Designing a minibinder against a Streptomyces HEAT repeat protein

The target is a HEAT repeat domain-containing protein from Streptomyces, or possibly one domain of it. The site is mostly helical, with aromatic side chains set among charged ones.

Target sequence: MSARFPEIASVEEFIRLRLSEDPAEYDRSAWASMPPSVWWQLVHEHPEMRFWAAHNRTCPPEVLAELIKDDDWRVRHRVLGRHSCPSELLEQLADDPHDAVRNTVATHSRSPRSAVARLVDDPWPVIAEAARARLANWPAP

Starting binder, 66 residues: MSAKEFMDIIRKAAKEMPDYIPVFIYNVKQFIIENYDVLSEDELAQLKSLLTSLEKAFQKELKAKR

Predicted complex (target, then binder):
């Protein structure tokens, strides 16, 4: 509940903190919250910062739901790679056009069985093999 | 796999495939999470330093492509 890191009040402040050489400042950009309007301004007006928006641990679910559809696979991958990534989003990304995204769905600890199952016939043999191996060892309920 | 072997693999991969640095950032974070209880303080510090260097390299890559 208590904010360990002061809230970031503007897009300009977020960008400054992210680009800072001071570890305390760029750490604040990864951990501090922002008002909803600042989140939306950041992701809509600054596409170069979308990866770092997804990287911020407080990024709201509604913003993540938009970033998961970003044209840049690296942004989509960062959303996927969050430890707390909802299984619904992992399910959506099992059909992603980019092999790095699908590979991480195949191996992500929170991927639902159904998402991994869609990868058993993936065009990339390494992904298909990982999905098949994981399903073969899937824990019993 | 030892932390040293893992970091050597990540450093080599990041040099050879810089476009995939976001994946390597993810891999380092997962290695830390999965091995936290067995990593020494020195190994954890080295992994965190590697993570920071990957993040900085990616930020420079984003600027260069703009």
């Amino acid at each position: 509940m208590s904010a360990r890191f002061p809230e970031i009040a503007s897009v300009e402040e977020f960008i400054r903190l992210r680009l800072s050489e001071d570890p305390a400042e760029y750490d604040r950009s990864a951990w501090a919250s922002m008002p909803p309007s600042v989140w939306w301004q950041l992701v809509h007006e600054h596409p170069e910062m979308r990866f770092w928006a997804a990287h911020n641990r407080t990024c709201p679910p509604e913003v993540l739901a938009e970033l998961i559809k970003d044209d840049d696979w690296r942004v989509r991958h960062r959303v996927l790679g969050r430890h707390s990534c909802p299984s619904e989003l992992l399910e959506q990304l099992a059909d992603d056009p980019h092999d790095a995204v699908r590979n991480t769905v195949a191996t992500h600890s929170r991927s639902p069985r159904s998402a991994v199952a869609r990868l058993v016939d993936d065009p990339w043999p390494v992904i298909a093999e990982a999905a098949r191996a994981r399903l073969a060892n899937w824990p019993a309920p | 796999m030892s932390a040293k072997e893992f970091m050597d693999i990540i450093r080599k991969a990041a040099k050879e495939m810089p476009d995939y640095i976001p994946v390597f950032i993810y891999n380092v974070k997962q290695f830390i999470i999965e091995n936290y209880d067995v990593l020494s303080e020195d190994e954890l510090a080295q992994l965190k330093s590697l993570l920071t260097s990957l993040e900085k390299a990616f930020q420079k890559e984003l600027k260069a492509k703009r």

All structures and outcomes here are computed, not measured, and reflect how favorable each modelled interface looks. Each candidate changes binder residues in the best design so far and is compared with that design.

Q: Binder Y26, in helix 2, rests against target H77, G81, T104 and H108, while binder T52, in helix 3, grazes the target's own Y26. Is predicted binding stronger or weaker with Y26R/T52V?

A: Much weaker. No reliable bound arrangement emerges. Losing the broad tyrosine contact is the likelier cause, though the two changes cannot be separated.

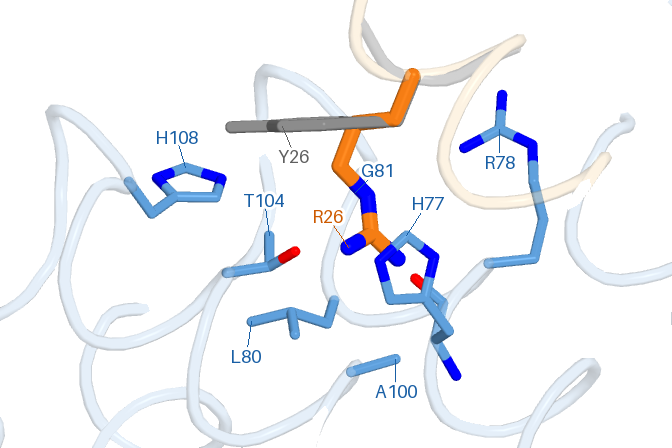
Y26R is laid onto the earlier pose, with the old side chain gray, the new one orange, and target residues including H77, G81, T104 and H108 blue. Only one of the repeated predictions is pictured each time, with dashes for its possible hydrogen bonds; some don't hold up in repeat predictions, and the text doesn't count them.

Q: Binder Y20 sits in a loop against target H98 and A100. Does Y20F/Y26S, which also replaces the helix 2 tyrosine, cost any predicted binding?

A: Yes, a great deal, and the binder's placement becomes uncertain. Phenylalanine keeps a ring and serine does not, so suspicion falls on Y26S.

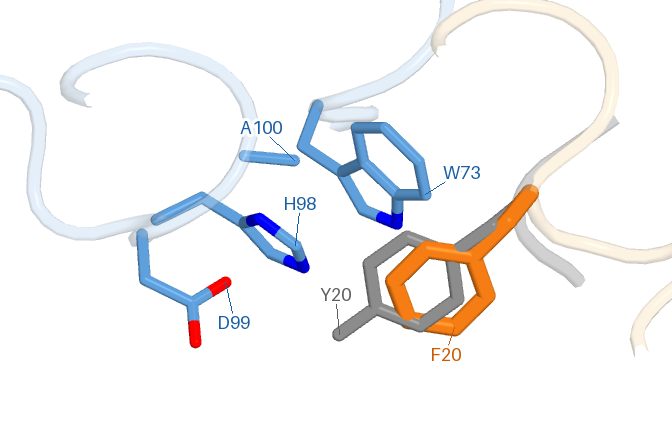
Y20F is shown with target W73, H98, D99 and A100.

Q: Binder E61, in helix 3, has no lasting contact with the target. Is E61H predicted to outperform the best design so far?

A: No, it underperforms badly. The binder cannot be placed reliably, and the contacts do not explain why.

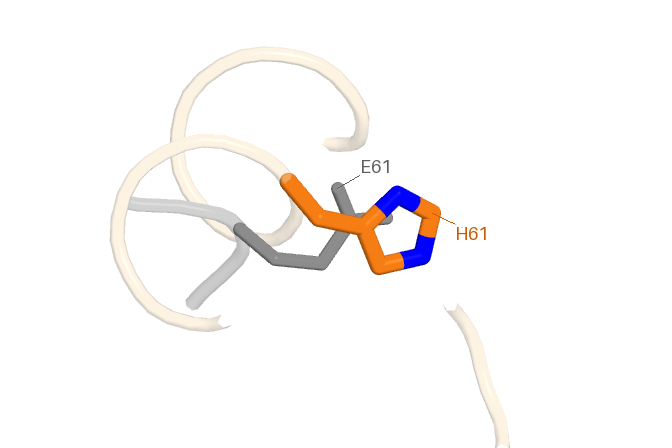
E61H is laid onto the earlier pose, with no target residue close enough to draw.

Q: How does Y20N, replacing the loop ring beside target H98 and A100, affect the modelled bound state?

A: It is strongly destabilized, leaving no dependable pose. Asparagine may be too short to cover this patch.

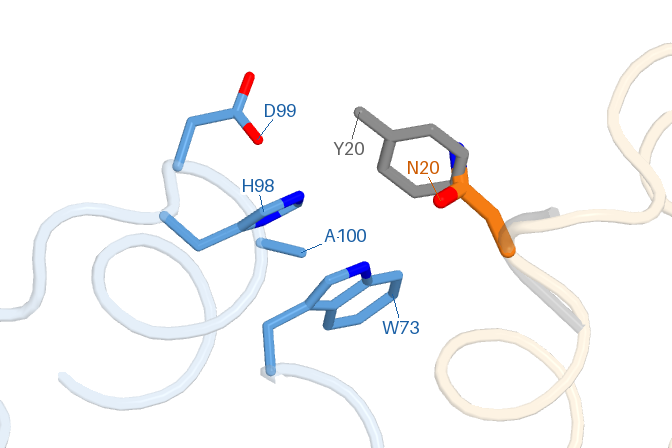
Y20N is laid onto the earlier pose near target W73, H98, D99 and A100.

Q: Binder F58, in helix 3, nestles against target F51, W52 and R74. Is predicted binding stronger or weaker with F58A?

A: Far weaker, with no clear docking position. A methyl group probably cannot fill the space the ring occupies among the target's aromatics.

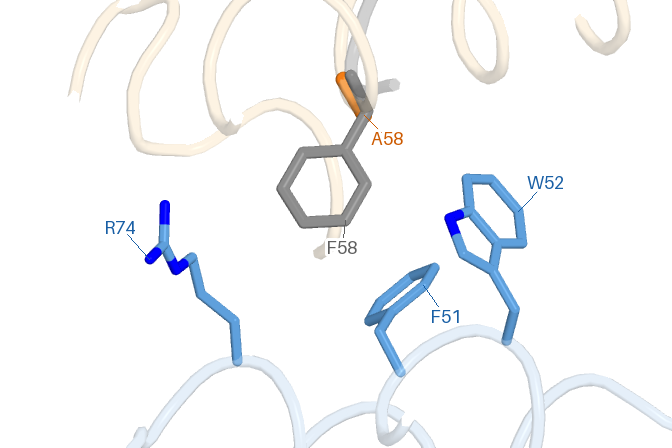
F58A is laid onto the earlier pose beside target F51, W52 and R74.

Q: Binder I25, in helix 2, just brushes target F51. Does I25V cost any predicted binding?

A: Yes, binding drops. The shorter valine loses that touch, which may matter despite its lightness. Elsewhere, binder D19 gains a salt bridge to target R74, and binder Q59 moves its hydrogen bond from target W52 to R18.

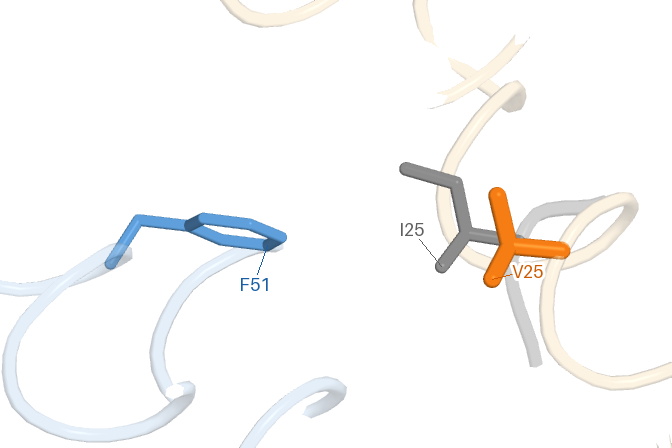
I25V is shown beside target F51.

Q: The binder's loop residue D19 grazes target W73 and R74, and its K29, in helix 2, lies near the similarly positive target R78. Is D19L/K29Y predicted to outperform the best design so far?

A: No, it falls far short. Without a trustworthy pose, the contacts cannot say which change is responsible.

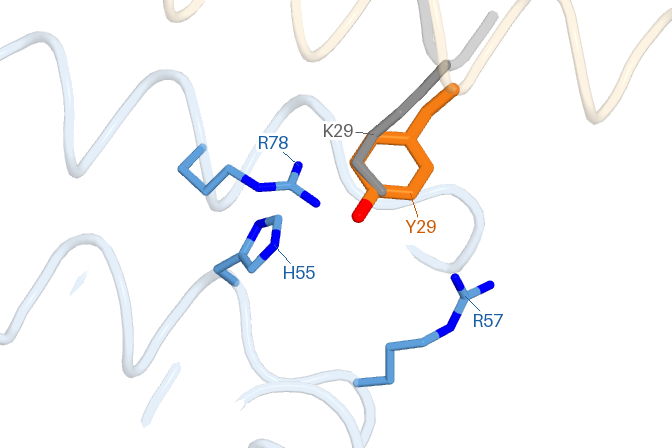
K29Y is shown with target H55, R57 and R78.

Q: What does Y20R, another replacement for the tyrosine against target H98 and A100, do to the modelled bound state?

A: It is essentially unaltered, and tyrosine stays. Arginine forms a salt bridge with target D99, which may compensate for the ring in a way asparagine cannot.

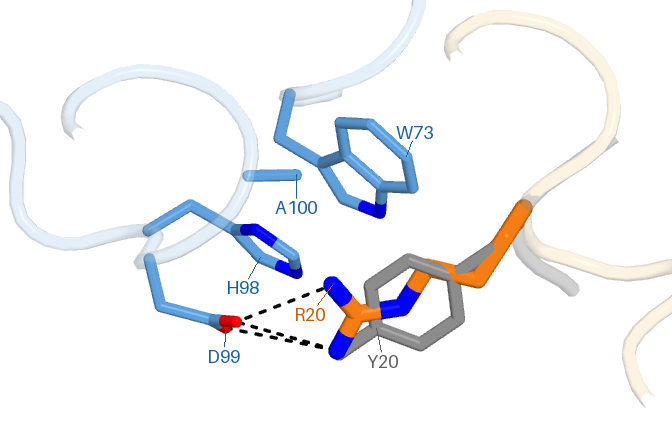
Y20R is shown with target W73, H98, D99 and A100.

Q: Binder I33, in helix 2, makes no consistent target contact. Is predicted binding stronger or weaker with I33E?

A: Stronger, and the change is carried forward. The glutamate has no regular partner either, although binder Y26 now also reaches target L80. A polar residue may simply suit this position better.

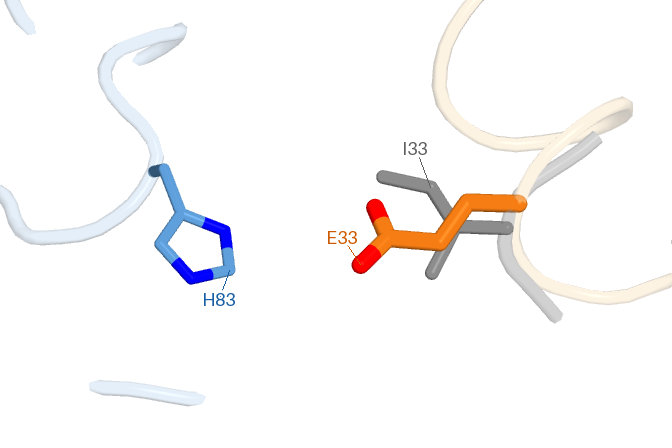
I33E is shown near target H83.

Q: In helix 3, binder F58 meets target F51, W52 and R74, and binder K65 brings a positive charge near that same arginine. Does F58Y/K65Y cost any predicted binding?

A: Yes, the loss is large and the pose uncertain. The added hydroxyl at 58 may fit poorly among the aromatics, but K65Y could also contribute.

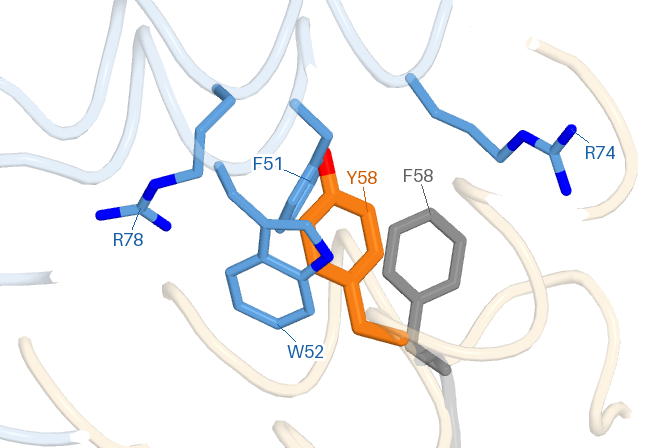
F58Y is laid onto the earlier pose beside target F51, W52, R74 and R78.

Q: Binder K56, in helix 3, forms a salt bridge with target E21 and leans on target Y26. Is K56I predicted to outperform the best design so far?

A: No, it underperforms. Isoleucine keeps the tyrosine contact but loses the bridge, suggesting that a long side chain with a charged tip is useful here.

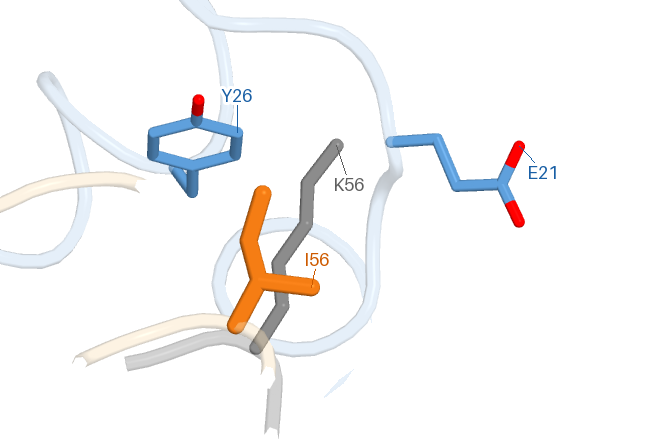
K56I is shown with target E21 and Y26.

Q: In helix 2, binder P22 sits against target F51 and R74, while binder I25 skims target F51, H55 and R78. How does P22V/I25Y affect the modelled bound state?

A: It is greatly destabilized, with no convincing placement. Proline may shape the start of the helix, or tyrosine may crowd the interface, or both.

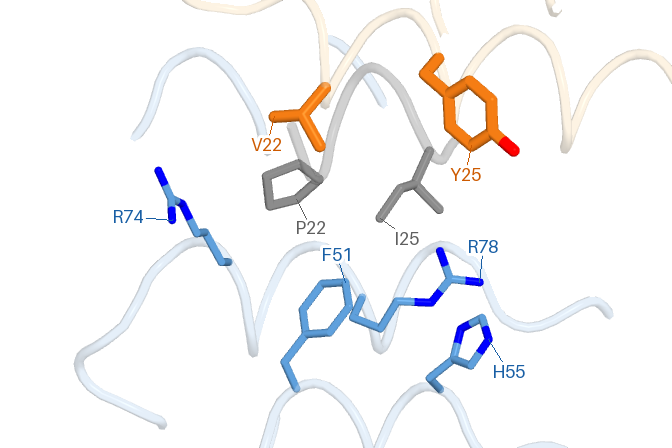
P22V/I25Y is shown with target F51, H55, R74 and R78.

Q: Binder K29 still faces the positive charge of target R78. Is predicted binding stronger or weaker with K29E?

A: Much stronger, and the change is kept. Glutamate makes salt bridges with target R57, R78 and R82, probably turning repulsion into attraction. The gain comes even as binder K63 loses contact with target L19.

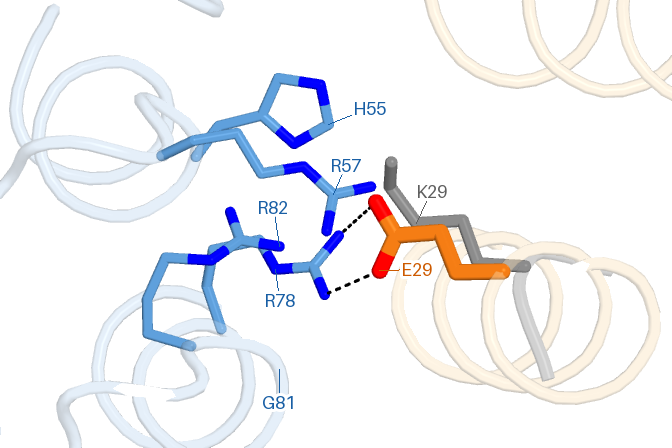
K29E is shown with target H55, R57, R78, G81 and R82.

Q: In this design, neither E61 nor K65 of binder helix 3 touches the target consistently. Does E61H/K65E cost any predicted binding?

A: No, it gains binding, and both changes are kept. Binder E65 and D19 now form salt bridges with target R74, which binder H61 grazes. Charge pairing is a plausible reason, since E61H alone fares badly in the starting design, but K65E is never tried alone.

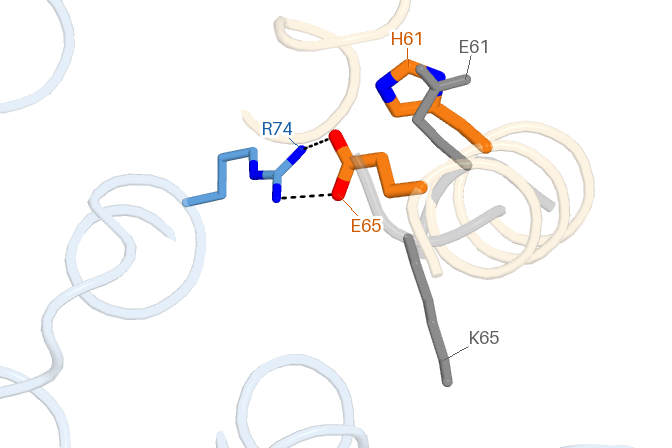
E61H/K65E is shown with target R74.

Q: Binder Y26 now spans target H77, L80, G81, T104 and H108, and binder E65 pairs with target R74. Is Y26N/E65N predicted to outperform the best design so far?

A: No, it underperforms. Binder N26 retains only target H77, and binder N65 has no regular partner. Lost packing and lost charge pairing may both contribute.

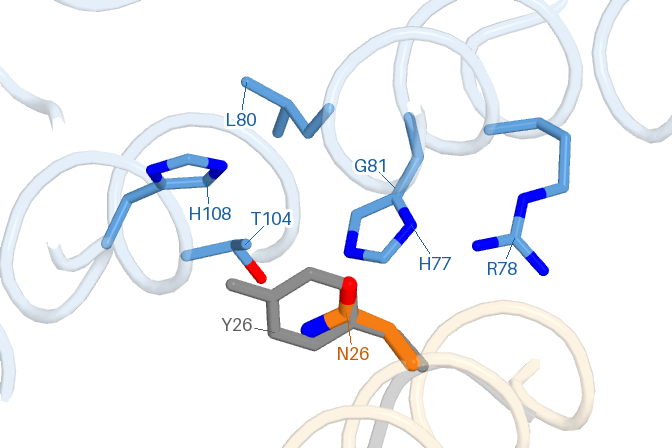
Y26N is shown with target H77, R78, L80, G81, T104 and H108.

Q: Binder E55, in helix 3, pairs with target R18, lies against target W52 and H55, and hydrogen bonds to that histidine. What does E55D do to the modelled bound state?

A: It is about unchanged, and glutamate stays. Aspartate gives up packing against target H55 but keeps the salt bridge, hydrogen bond and tryptophan contact, so the acid group seems to matter more than length.

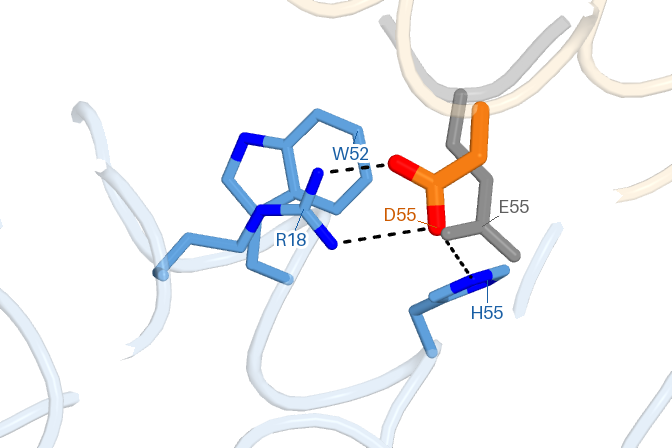
E55D is shown with target R18, W52 and H55.

Q: Binder K56 now hydrogen bonds to the backbone of target S20, touches target Y26 and sits near the positive target R18. Is predicted binding stronger or weaker with K56R?

A: Neither; it is about equal, and lysine stays. Arginine reproduces those contacts, probably because it too is long and can donate hydrogen bonds.

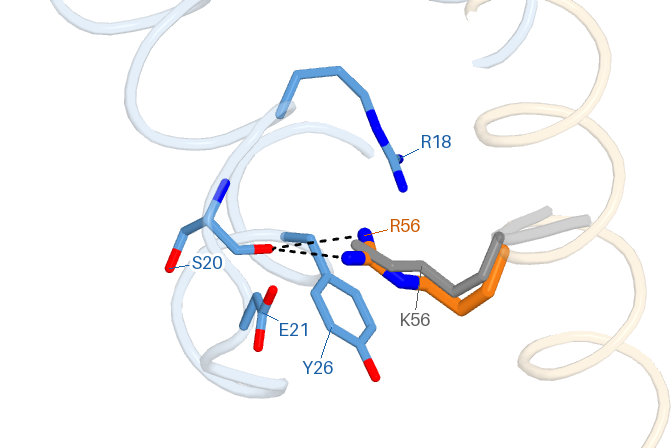
K56R is shown with target R18, S20, E21 and Y26.

Q: Binder E33, in helix 2, now has a hydrogen bond to target H83. Does E33S cost any predicted binding?

A: No, binding holds, though the change is not kept. Serine loses the bond, which suggests that the earlier gain here owes more to removing isoleucine than to adding glutamate.

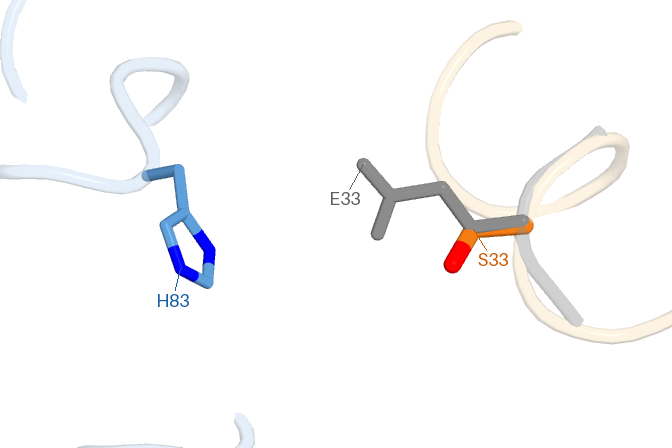
E33S is shown near target H83.

The best design overall carries K29E/I33E/E61H/K65E. It is predicted to bind far better than the start, and its interface is modelled with confidence.

Final sequence: MSAKEFMDIIRKAAKEMPDYIPVFIYNVEQFIEENYDVLSEDELAQLKSLLTSLEKAFQKHLKAER

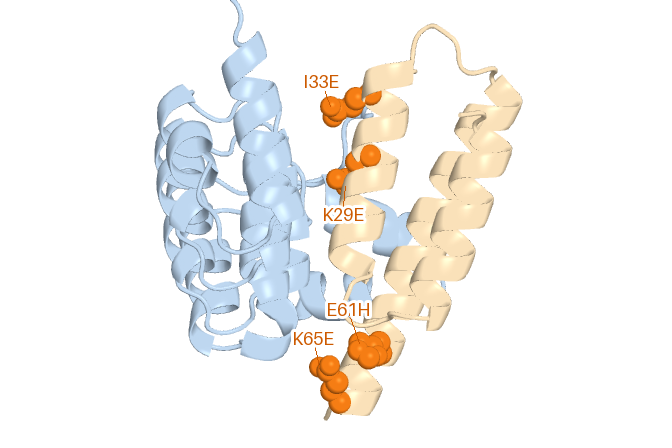
The final complex is shown with the target pale blue, the binder pale orange, and side chains that differ from the start as orange spheres.

So what does this target want? The predictions favor aromatic anchors on both contacting helices: phenylalanine at binder 58 against target F51, W52 and R74, and tyrosine at binder 26 across the patch around target H77 and T104. The case for the tyrosine rests on paired changes, as does that for proline at 22. Binder position 20 accepts tyrosine or arginine, and 25 prefers isoleucine to valine.

Around these anchors, the predictions favor acids facing the target's arginines. The clearest is glutamate at binder 29, opposite target R57, R78 and R82. Glutamate at binder 65 probably helps at target R74, and either acid at binder 55 serves target R18. Binder position 56 suits lysine or arginine, and 33 a polar residue.

The same predictions argue against shrinking the aromatics at binder 20, 26 or 58, putting isoleucine at 33 or 56, and pointing a lysine into the target's arginine cluster.